Substitutions in a minibinder against a Klenkia universal stress protein

The target is a universal stress protein from Klenkia, with this sequence: MELGQVDGSWPGADAWLVCGVSGSPNSRAALRWALREAAERDAKVMAVRVWAGGAAAARAECERDLVATVRAAVQDTGVRGRTWVRLLDGDPDGVLAALAEEADLLVLGSHEVSHGG

The starting minibinder is: QNYYFLIVIKKLKNGHFLLTLYMVKGENSPTAIELKAIEVPSPKDILKAIKILNKKAEKVEKELSQ

Predicted complex (target, then binder):
């Protein structure tokens, strides 16, 4: 499982762009944008998706999809060595609020409100 | 398709949150155009602001597709 290189690390000393990843075209474009922006700023990217609950097999598949999506974006942009991946458990509203508090920038593709689908 | 929509959220020094909707054109030389910005005083207001910005993005996308 590829969860990034530094698990649980949030912006404090280093700049962080946190990007929500739903798998939609806009969210994939947002992730590519975040990667390029992070390279410009010499910052790091945390690619995240919220898991609100369900079967363990469904969660594992969601995580695999998230990792694959991020890997494709790294490949497409050529921006390497600064991306971490996390599937976050919790209430989407609460997780989103916490991410906004901690990130230097929080980046979403438009229409991320329909995250599940 | 040569454009997409981003919402960028930044915590301000006063503790408020600034949400800005951008339309980004192009992949090779991307240009970001600010469409709308909303400042909210609390993290609990962020979801509502996102919904407003998503509606703005839908309106602009509809206008562009005509």
């Amino acid at each position: 499982m590829e969860l990034g290189q530094v698990d649980g690390s949030w912006p404090g000393a280093d700049a962080w762009l946190v990007c929500g990843v739903s798998g939609s075209p806009n969210s994939r474009a947002a992730l590519r944008w975040a990667l390029r922006e992070a390279a410009e700023r010499d910052a790091k990217v945390m690619a995240v998706r919220v898991w609100a609950g369900g079967a363990a097999a469904a969660r594992a598949e969601c995580e695999r999809d998230l990792v694959a999506t991020v890997r494709a974006a790294v490949q497409d942009t050529g921006v390497r060595g600064r991306t971490w991946v996390r599937l976050l458990d919790g209430d989407p509203d609460g997780v989103l609020a916490a991410l906004a508090e901690e990130a230097d920038l929080l980046v979403l593709g438009s229409h991320e409100v329909s995250h599940g689908g | 398709q040569n454009y997409y929509f981003l919402i960028v959220i930044k915590k301000l020094k006063n503790g408020h949150f600034l949400l800005t909707l951008y339309m980004v054109k192009g992949e090779n030389s991307p240009t970001a155009i600010e469409l709308k910005a909303i400042e909210v005083p609390s993290p609990k207001d962020i979801l509502k602001a996102i919904k407003i910005l998503n509606k703005k993005a839908e309106k602009v996308e509809k206008e562009l597709s005509q």

All structures and outcomes here are computed, so any statement about binding describes a predicted interface that no experiment has tested.

The first round makes two substitutions in the binder's first strand, I to T at position 7 and I to L at position 9, and the design ranks lower than the start. Both positions keep their backbone hydrogen bonds to the target's strand, 7 with L108 and 9 with L106. T7 adds hydrogen bonds to target S110, while binder N54 loses its own bond to that serine, so the threonine may simply displace an existing partner. L9 touches target A100 as well as L106. This round cannot separate the two effects, and the starting design remains the baseline.

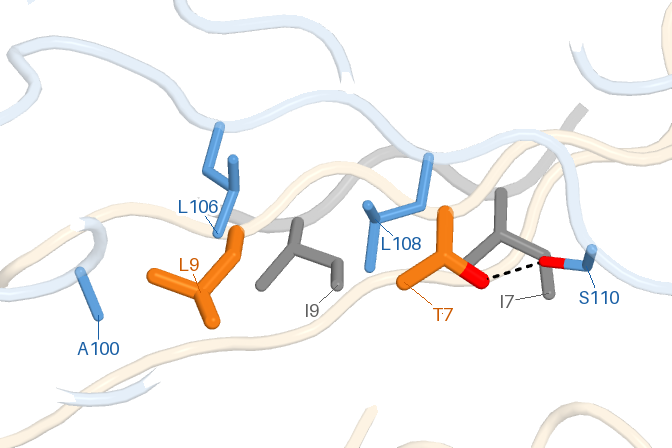
I to T at position 7 and I to L at position 9 near target A100, L106, L108 and S110, with old side chains in gray, new ones in orange and target residues in blue. These views use one predicted model apiece and draw its polar contacts as dashes; the description keeps to bonds found in a majority of the models.

Next comes K to E at position 59, in the binder's helix, and the ranking is essentially unchanged. Neither residue makes a lasting contact with the target, which probably explains why even a charge reversal goes unnoticed. The baseline keeps K59.

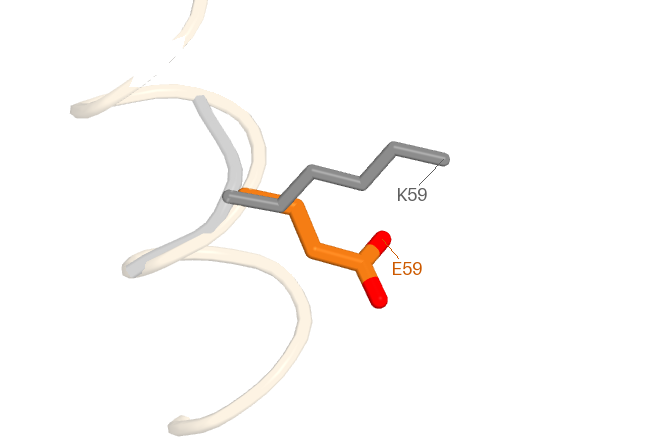
K to E at position 59, with no target residue near enough to draw.

With E to K at position 58, the design ranks about level with the baseline. This helix residue does reach the target, but lysine lies against H111 just as glutamate does. The contact seems to need only a long side chain, whatever the charge at its tip. E58 stays.

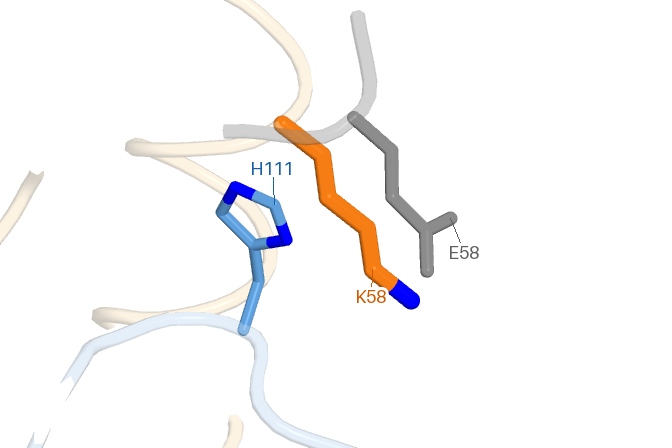
E to K at position 58, beside target H111.

A to I at position 57, also in the helix, leaves predicted binding much as it is. The alanine only grazes target S110, whereas isoleucine rests against it, and binder L47 and I50 pick up contacts with target V113. However, the hydrogen bond from binder N54 to S110 disappears. Added packing and a lost polar contact may cancel, and the substitution is not kept.

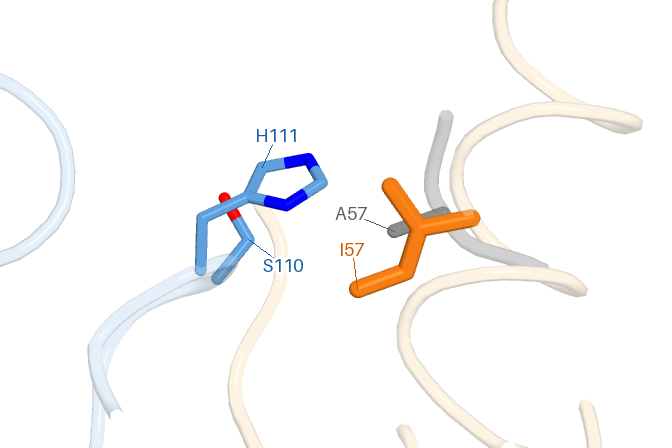
A to I at position 57, with target S110 and H111.

The fifth round makes I to L at position 9 on its own, and predicted binding is weaker. Leucine keeps the backbone pairing and side-chain contact with target L106 and adds target A100, so the contacts do not account for the drop. One plausible reason is that isoleucine, branched at its beta carbon, favors an extended strand more than leucine does. This substitution alone could account for the first round's result. I9 is retained.

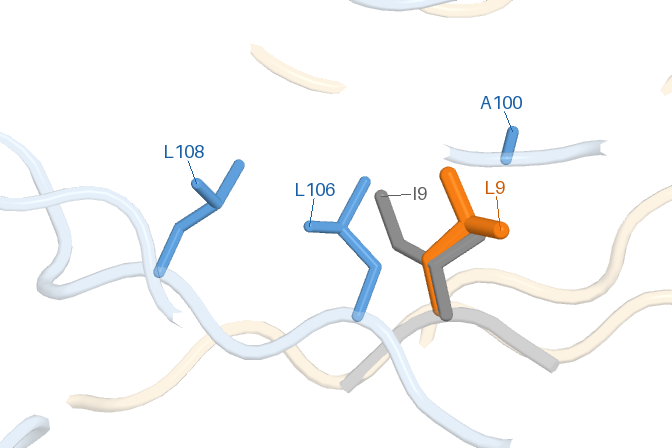
I to L at position 9, among target A100, L106 and L108.

K to R at position 51 makes no appreciable difference to the ranking. The lysine sits on the binder's helix without steadily engaging the target, and arginine's broader charged group finds no partner either. The baseline is unchanged.

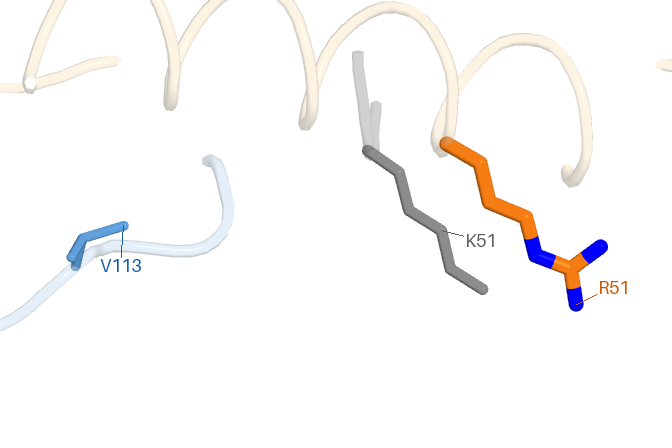
K to R at position 51, with target V113 nearby.

The following round combines L to D at position 6 with I to N at position 50, and the design ranks far lower. In the baseline, L6 projects from the first strand onto A30 and W33 of a target helix, and I50 reaches from the binder's helix to target L96 and L108. D6 keeps only A30, and N50 just brushes L108. Binder Y4, F5 and L47 gain contacts with target P25, N26 and L96, respectively, without rescuing the design. Both substitutions put polar groups against hydrophobic surface, where shedding water is likely to be costly, but their shares of the loss cannot be assigned. Both are discarded.

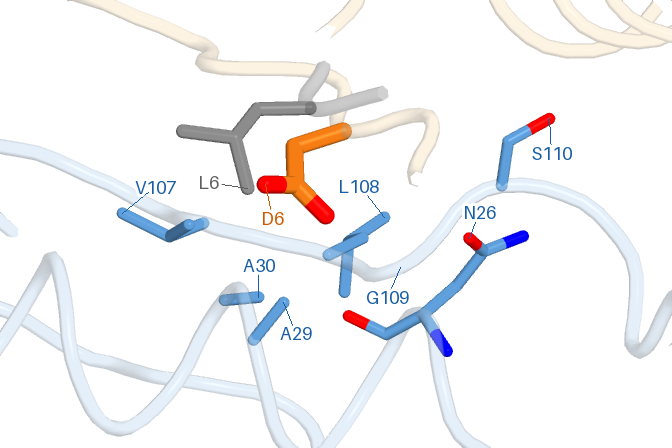
L to D at position 6, with target N26, A29, A30 and V107 through S110.

K to N at position 51 comes out about even with the baseline. The shorter, neutral asparagine has no steady target contact, like lysine and arginine before it. This position appears indifferent among the polar residues tried, and K51 remains.

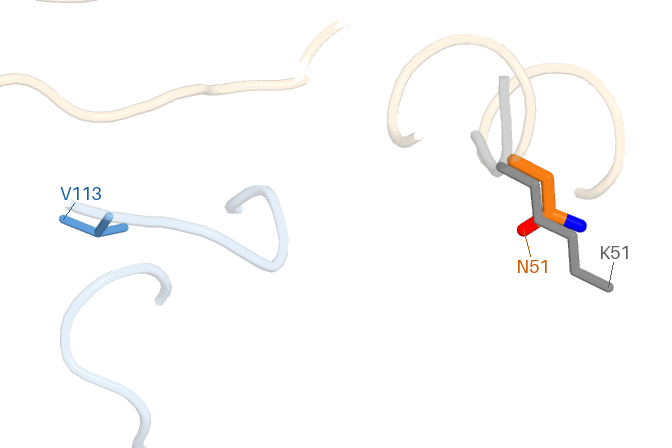
K to N at position 51, shown with target V113.

For L to S at position 6, made alone, predicted binding is much weaker. Serine gives up the leucine's contacts with target A30 and W33 and only skims L108 and S110, while binder I50 loses touch with L108. A polar side chain here is enough for a large loss, probably because it suits this hydrophobic patch poorly. The baseline keeps L6.

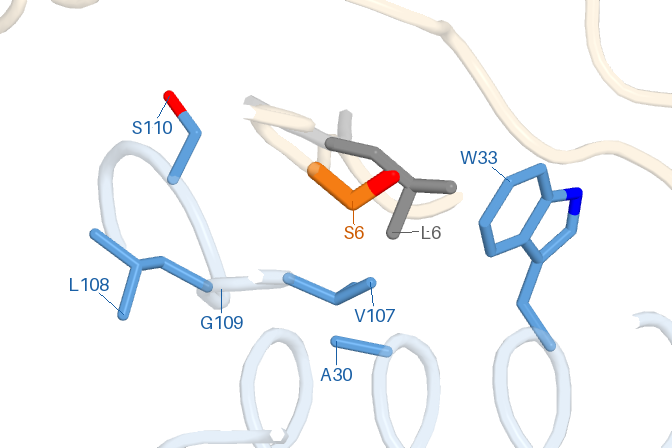
L to S at position 6, with target A30, W33 and V107 through S110.

Pairing L to A at position 6 with E to F at position 27 gives a design that ranks about the same as the baseline. A6 retains target A30 but loses W33. In a binder loop, E27 forms salt bridges with target R32 and R36; F27 instead lies against R32 and target D76, with a backbone hydrogen bond to R36. Binder Y4 and F5 gain contacts around target P25 and N26, while binder P43 loses target A97 and I50 loses L108. Since alanine is even smaller than serine, polarity may matter more than size at position 6, though F27 could be masking a cost. Neither substitution is carried forward.

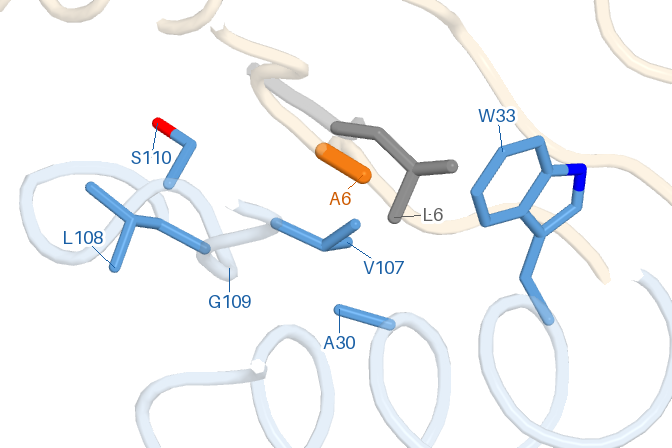
L to A at position 6, with target A30, W33 and V107 through S110.

The design ranks lower with I to M at position 9 and E to K at position 27 together. M9 behaves like the earlier leucine, keeping target L106 and adding A100, and it too lacks a beta branch. K27 loses the salt bridges and makes no stable contact, as one might expect of a positive charge near target R32 and R36. Either substitution could be responsible, and both are dropped.

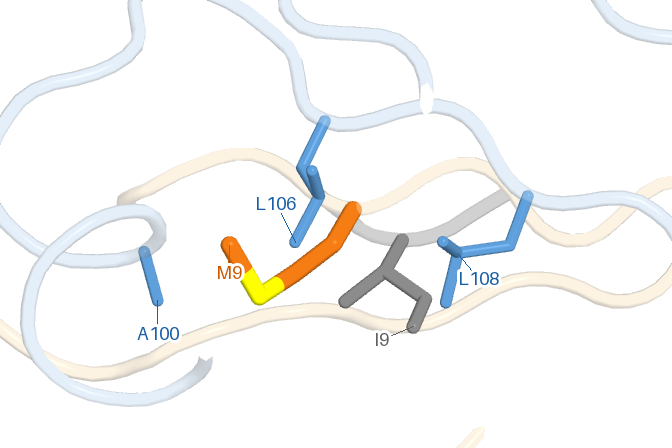
I to M at position 9, among target A100, L106 and L108.

Y to F at position 4, in the first strand, has no clear effect on predicted binding. Tyrosine contacts target A29, and without the hydroxyl the ring also reaches A30 and W33. Binder F5 gains a backbone hydrogen bond to target N26, and L6 meets target V107. The extra contacts do not translate into a higher rank, so Y4 stays.

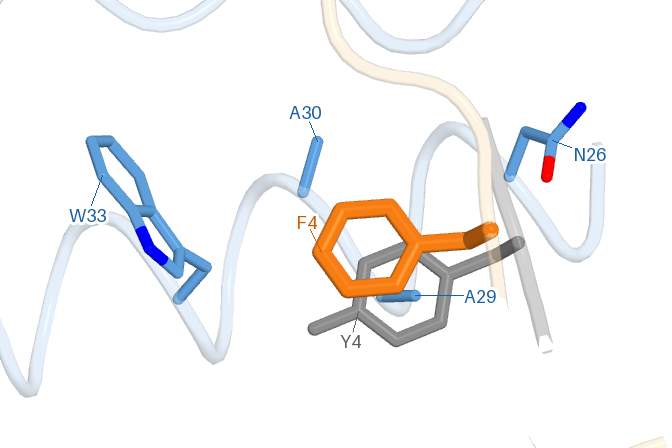
Y to F at position 4, beside target N26, A29, A30 and W33.

N to D at position 54, in the binder's helix, ranks higher. The asparagine hydrogen bonds to target S110 and the backbone of H111 and leans against the histidine. Aspartate, nearly identical in shape, still bonds to both residues, now engaging the H111 side chain, and binder E61 gains a hydrogen bond to target H115. A carboxylate is a stronger acceptor than an amide, which may suit a loop offering serine, histidine and backbone donors. The D54 design becomes the baseline.

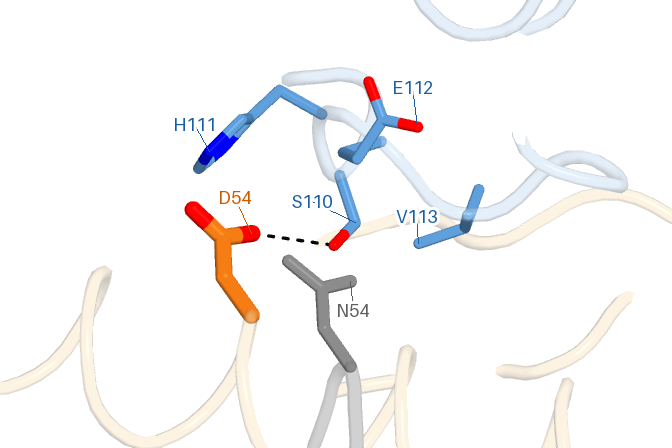
N to D at position 54, against target S110, H111, E112 and V113.

Against this new baseline, P to K at position 43 neither raises nor lowers the ranking appreciably. The proline, early in the binder's helix, touches target A97 and E101. Lysine keeps A97 and forms a salt bridge with E101, and binder K11 also gains contact with that glutamate. Meanwhile, binder I46, I50 and D54 lose packing against target L96, L108 and H111, respectively, which may offset the gain. The baseline keeps P43.

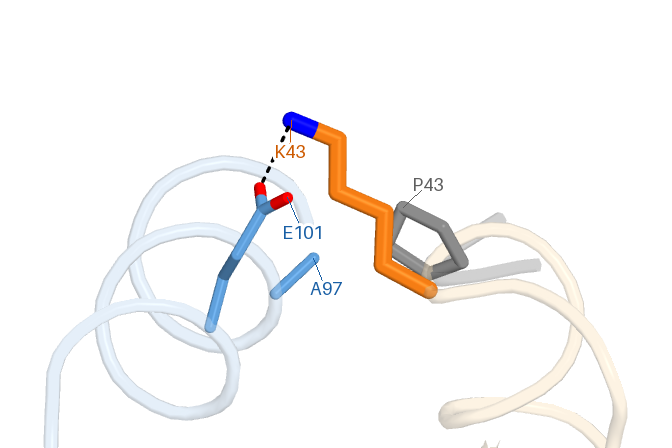
P to K at position 43, with target A97 and E101.

Predicted binding holds steady with K to R at position 10. Both side chains extend from the first strand and lie along target L105, presumably through their aliphatic stems, so the choice of charged tip seems to matter little. K10 stays.

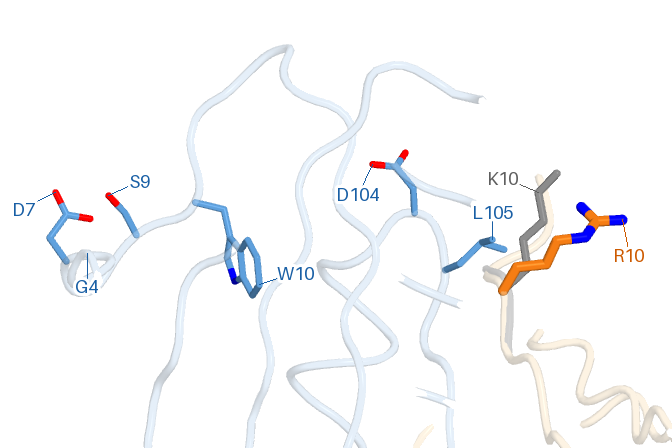
K to R at position 10, near target G4, D7, S9, W10, D104 and L105.

I to V at position 7 and L to M at position 18, made together, rank on a par with the baseline. V7 preserves the backbone pairing with target L108, consistent with valine's similar liking for strands. Position 18, on the binder's second strand, has no sustained target contact with either residue. The hydrogen bond from binder E61 to target H115 is lost at no evident cost. Neither substitution is adopted.

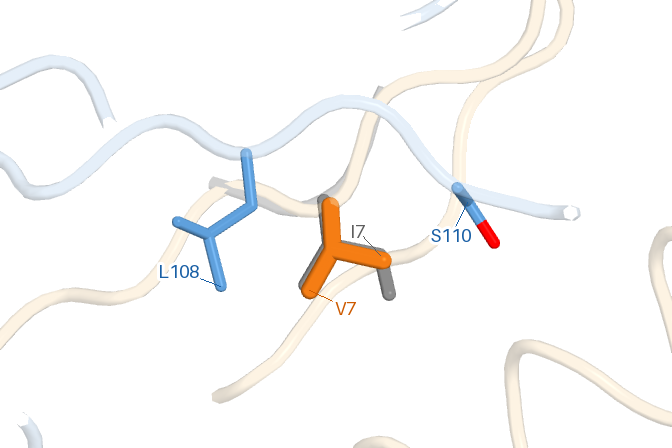
I to V at position 7, with target L108 and S110.

The next round combines P to K at position 43 with E to F at position 61, and predicted binding is stronger. K43 again touches target A97 and forms a salt bridge with E101. Near the far end of the helix, E61 contacts target S114 and hydrogen bonds to H115, whereas F61 lays its ring against V113 and H115, a reasonable match for a valine and an aromatic histidine. Binder Y4, L6 and K11 gain contacts with target P25, A29 and E101, respectively, while I46 loses target L96 and I50 loses both L96 and L108. Because K43 alone changes little, F61 is the likelier source of the gain, although it is never tested separately and may depend on the lysine. Both substitutions are kept.

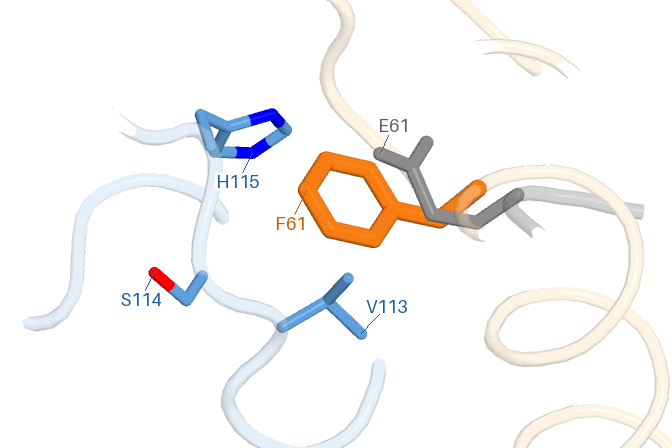
E to F at position 61, against target V113, S114 and H115.

This design, carrying K43, D54 and F61, is the best of the run. It ranks far higher than the start, and its interface is predicted with confidence. Its sequence is: QNYYFLIVIKKLKNGHFLLTLYMVKGENSPTAIELKAIEVPSKKDILKAIKILDKKAEKVFKELSQ

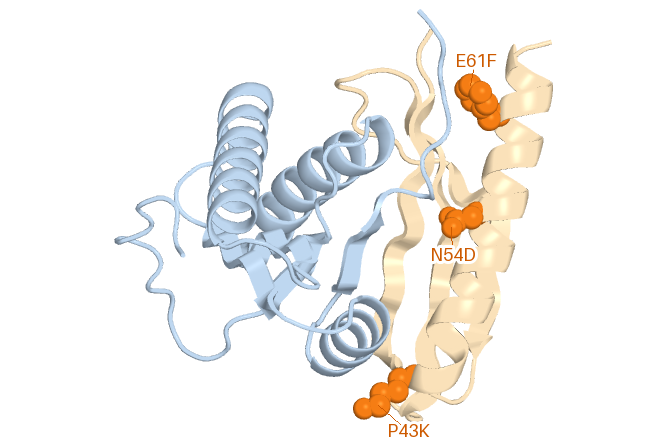
The whole final complex, with the target in pale blue, the binder in pale orange and the side chains that differ from the start as orange spheres.

For this target, the predictions favor a binder strand that pairs through F5, I7 and I9 with the backbone of target S110, L108 and L106. Binder L6 and V8 cover the hydrophobic surface formed by target A30, W33 and L105. Position 6 is best kept nonpolar, since the designs with serine or aspartate there rank far lower. Position 9 favors isoleucine over leucine, and possibly over methionine, while position 4 accepts either tyrosine or phenylalanine.

Along the binder's helix, the predictions favor aspartate at 54 facing target S110 and H111, and phenylalanine at 61 against V113 and H115, at least alongside K43. That lysine joins binder K11 and F17 around target E101, but brings no gain alone. Lysine at 27, near the target's arginines, and asparagine at 50 are sensible to avoid, though each appears only with another suspect substitution. The changes tried at binder positions 10, 51, 57, 58 and 59 make little difference, and extra contacts alone are no guarantee of stronger predicted binding.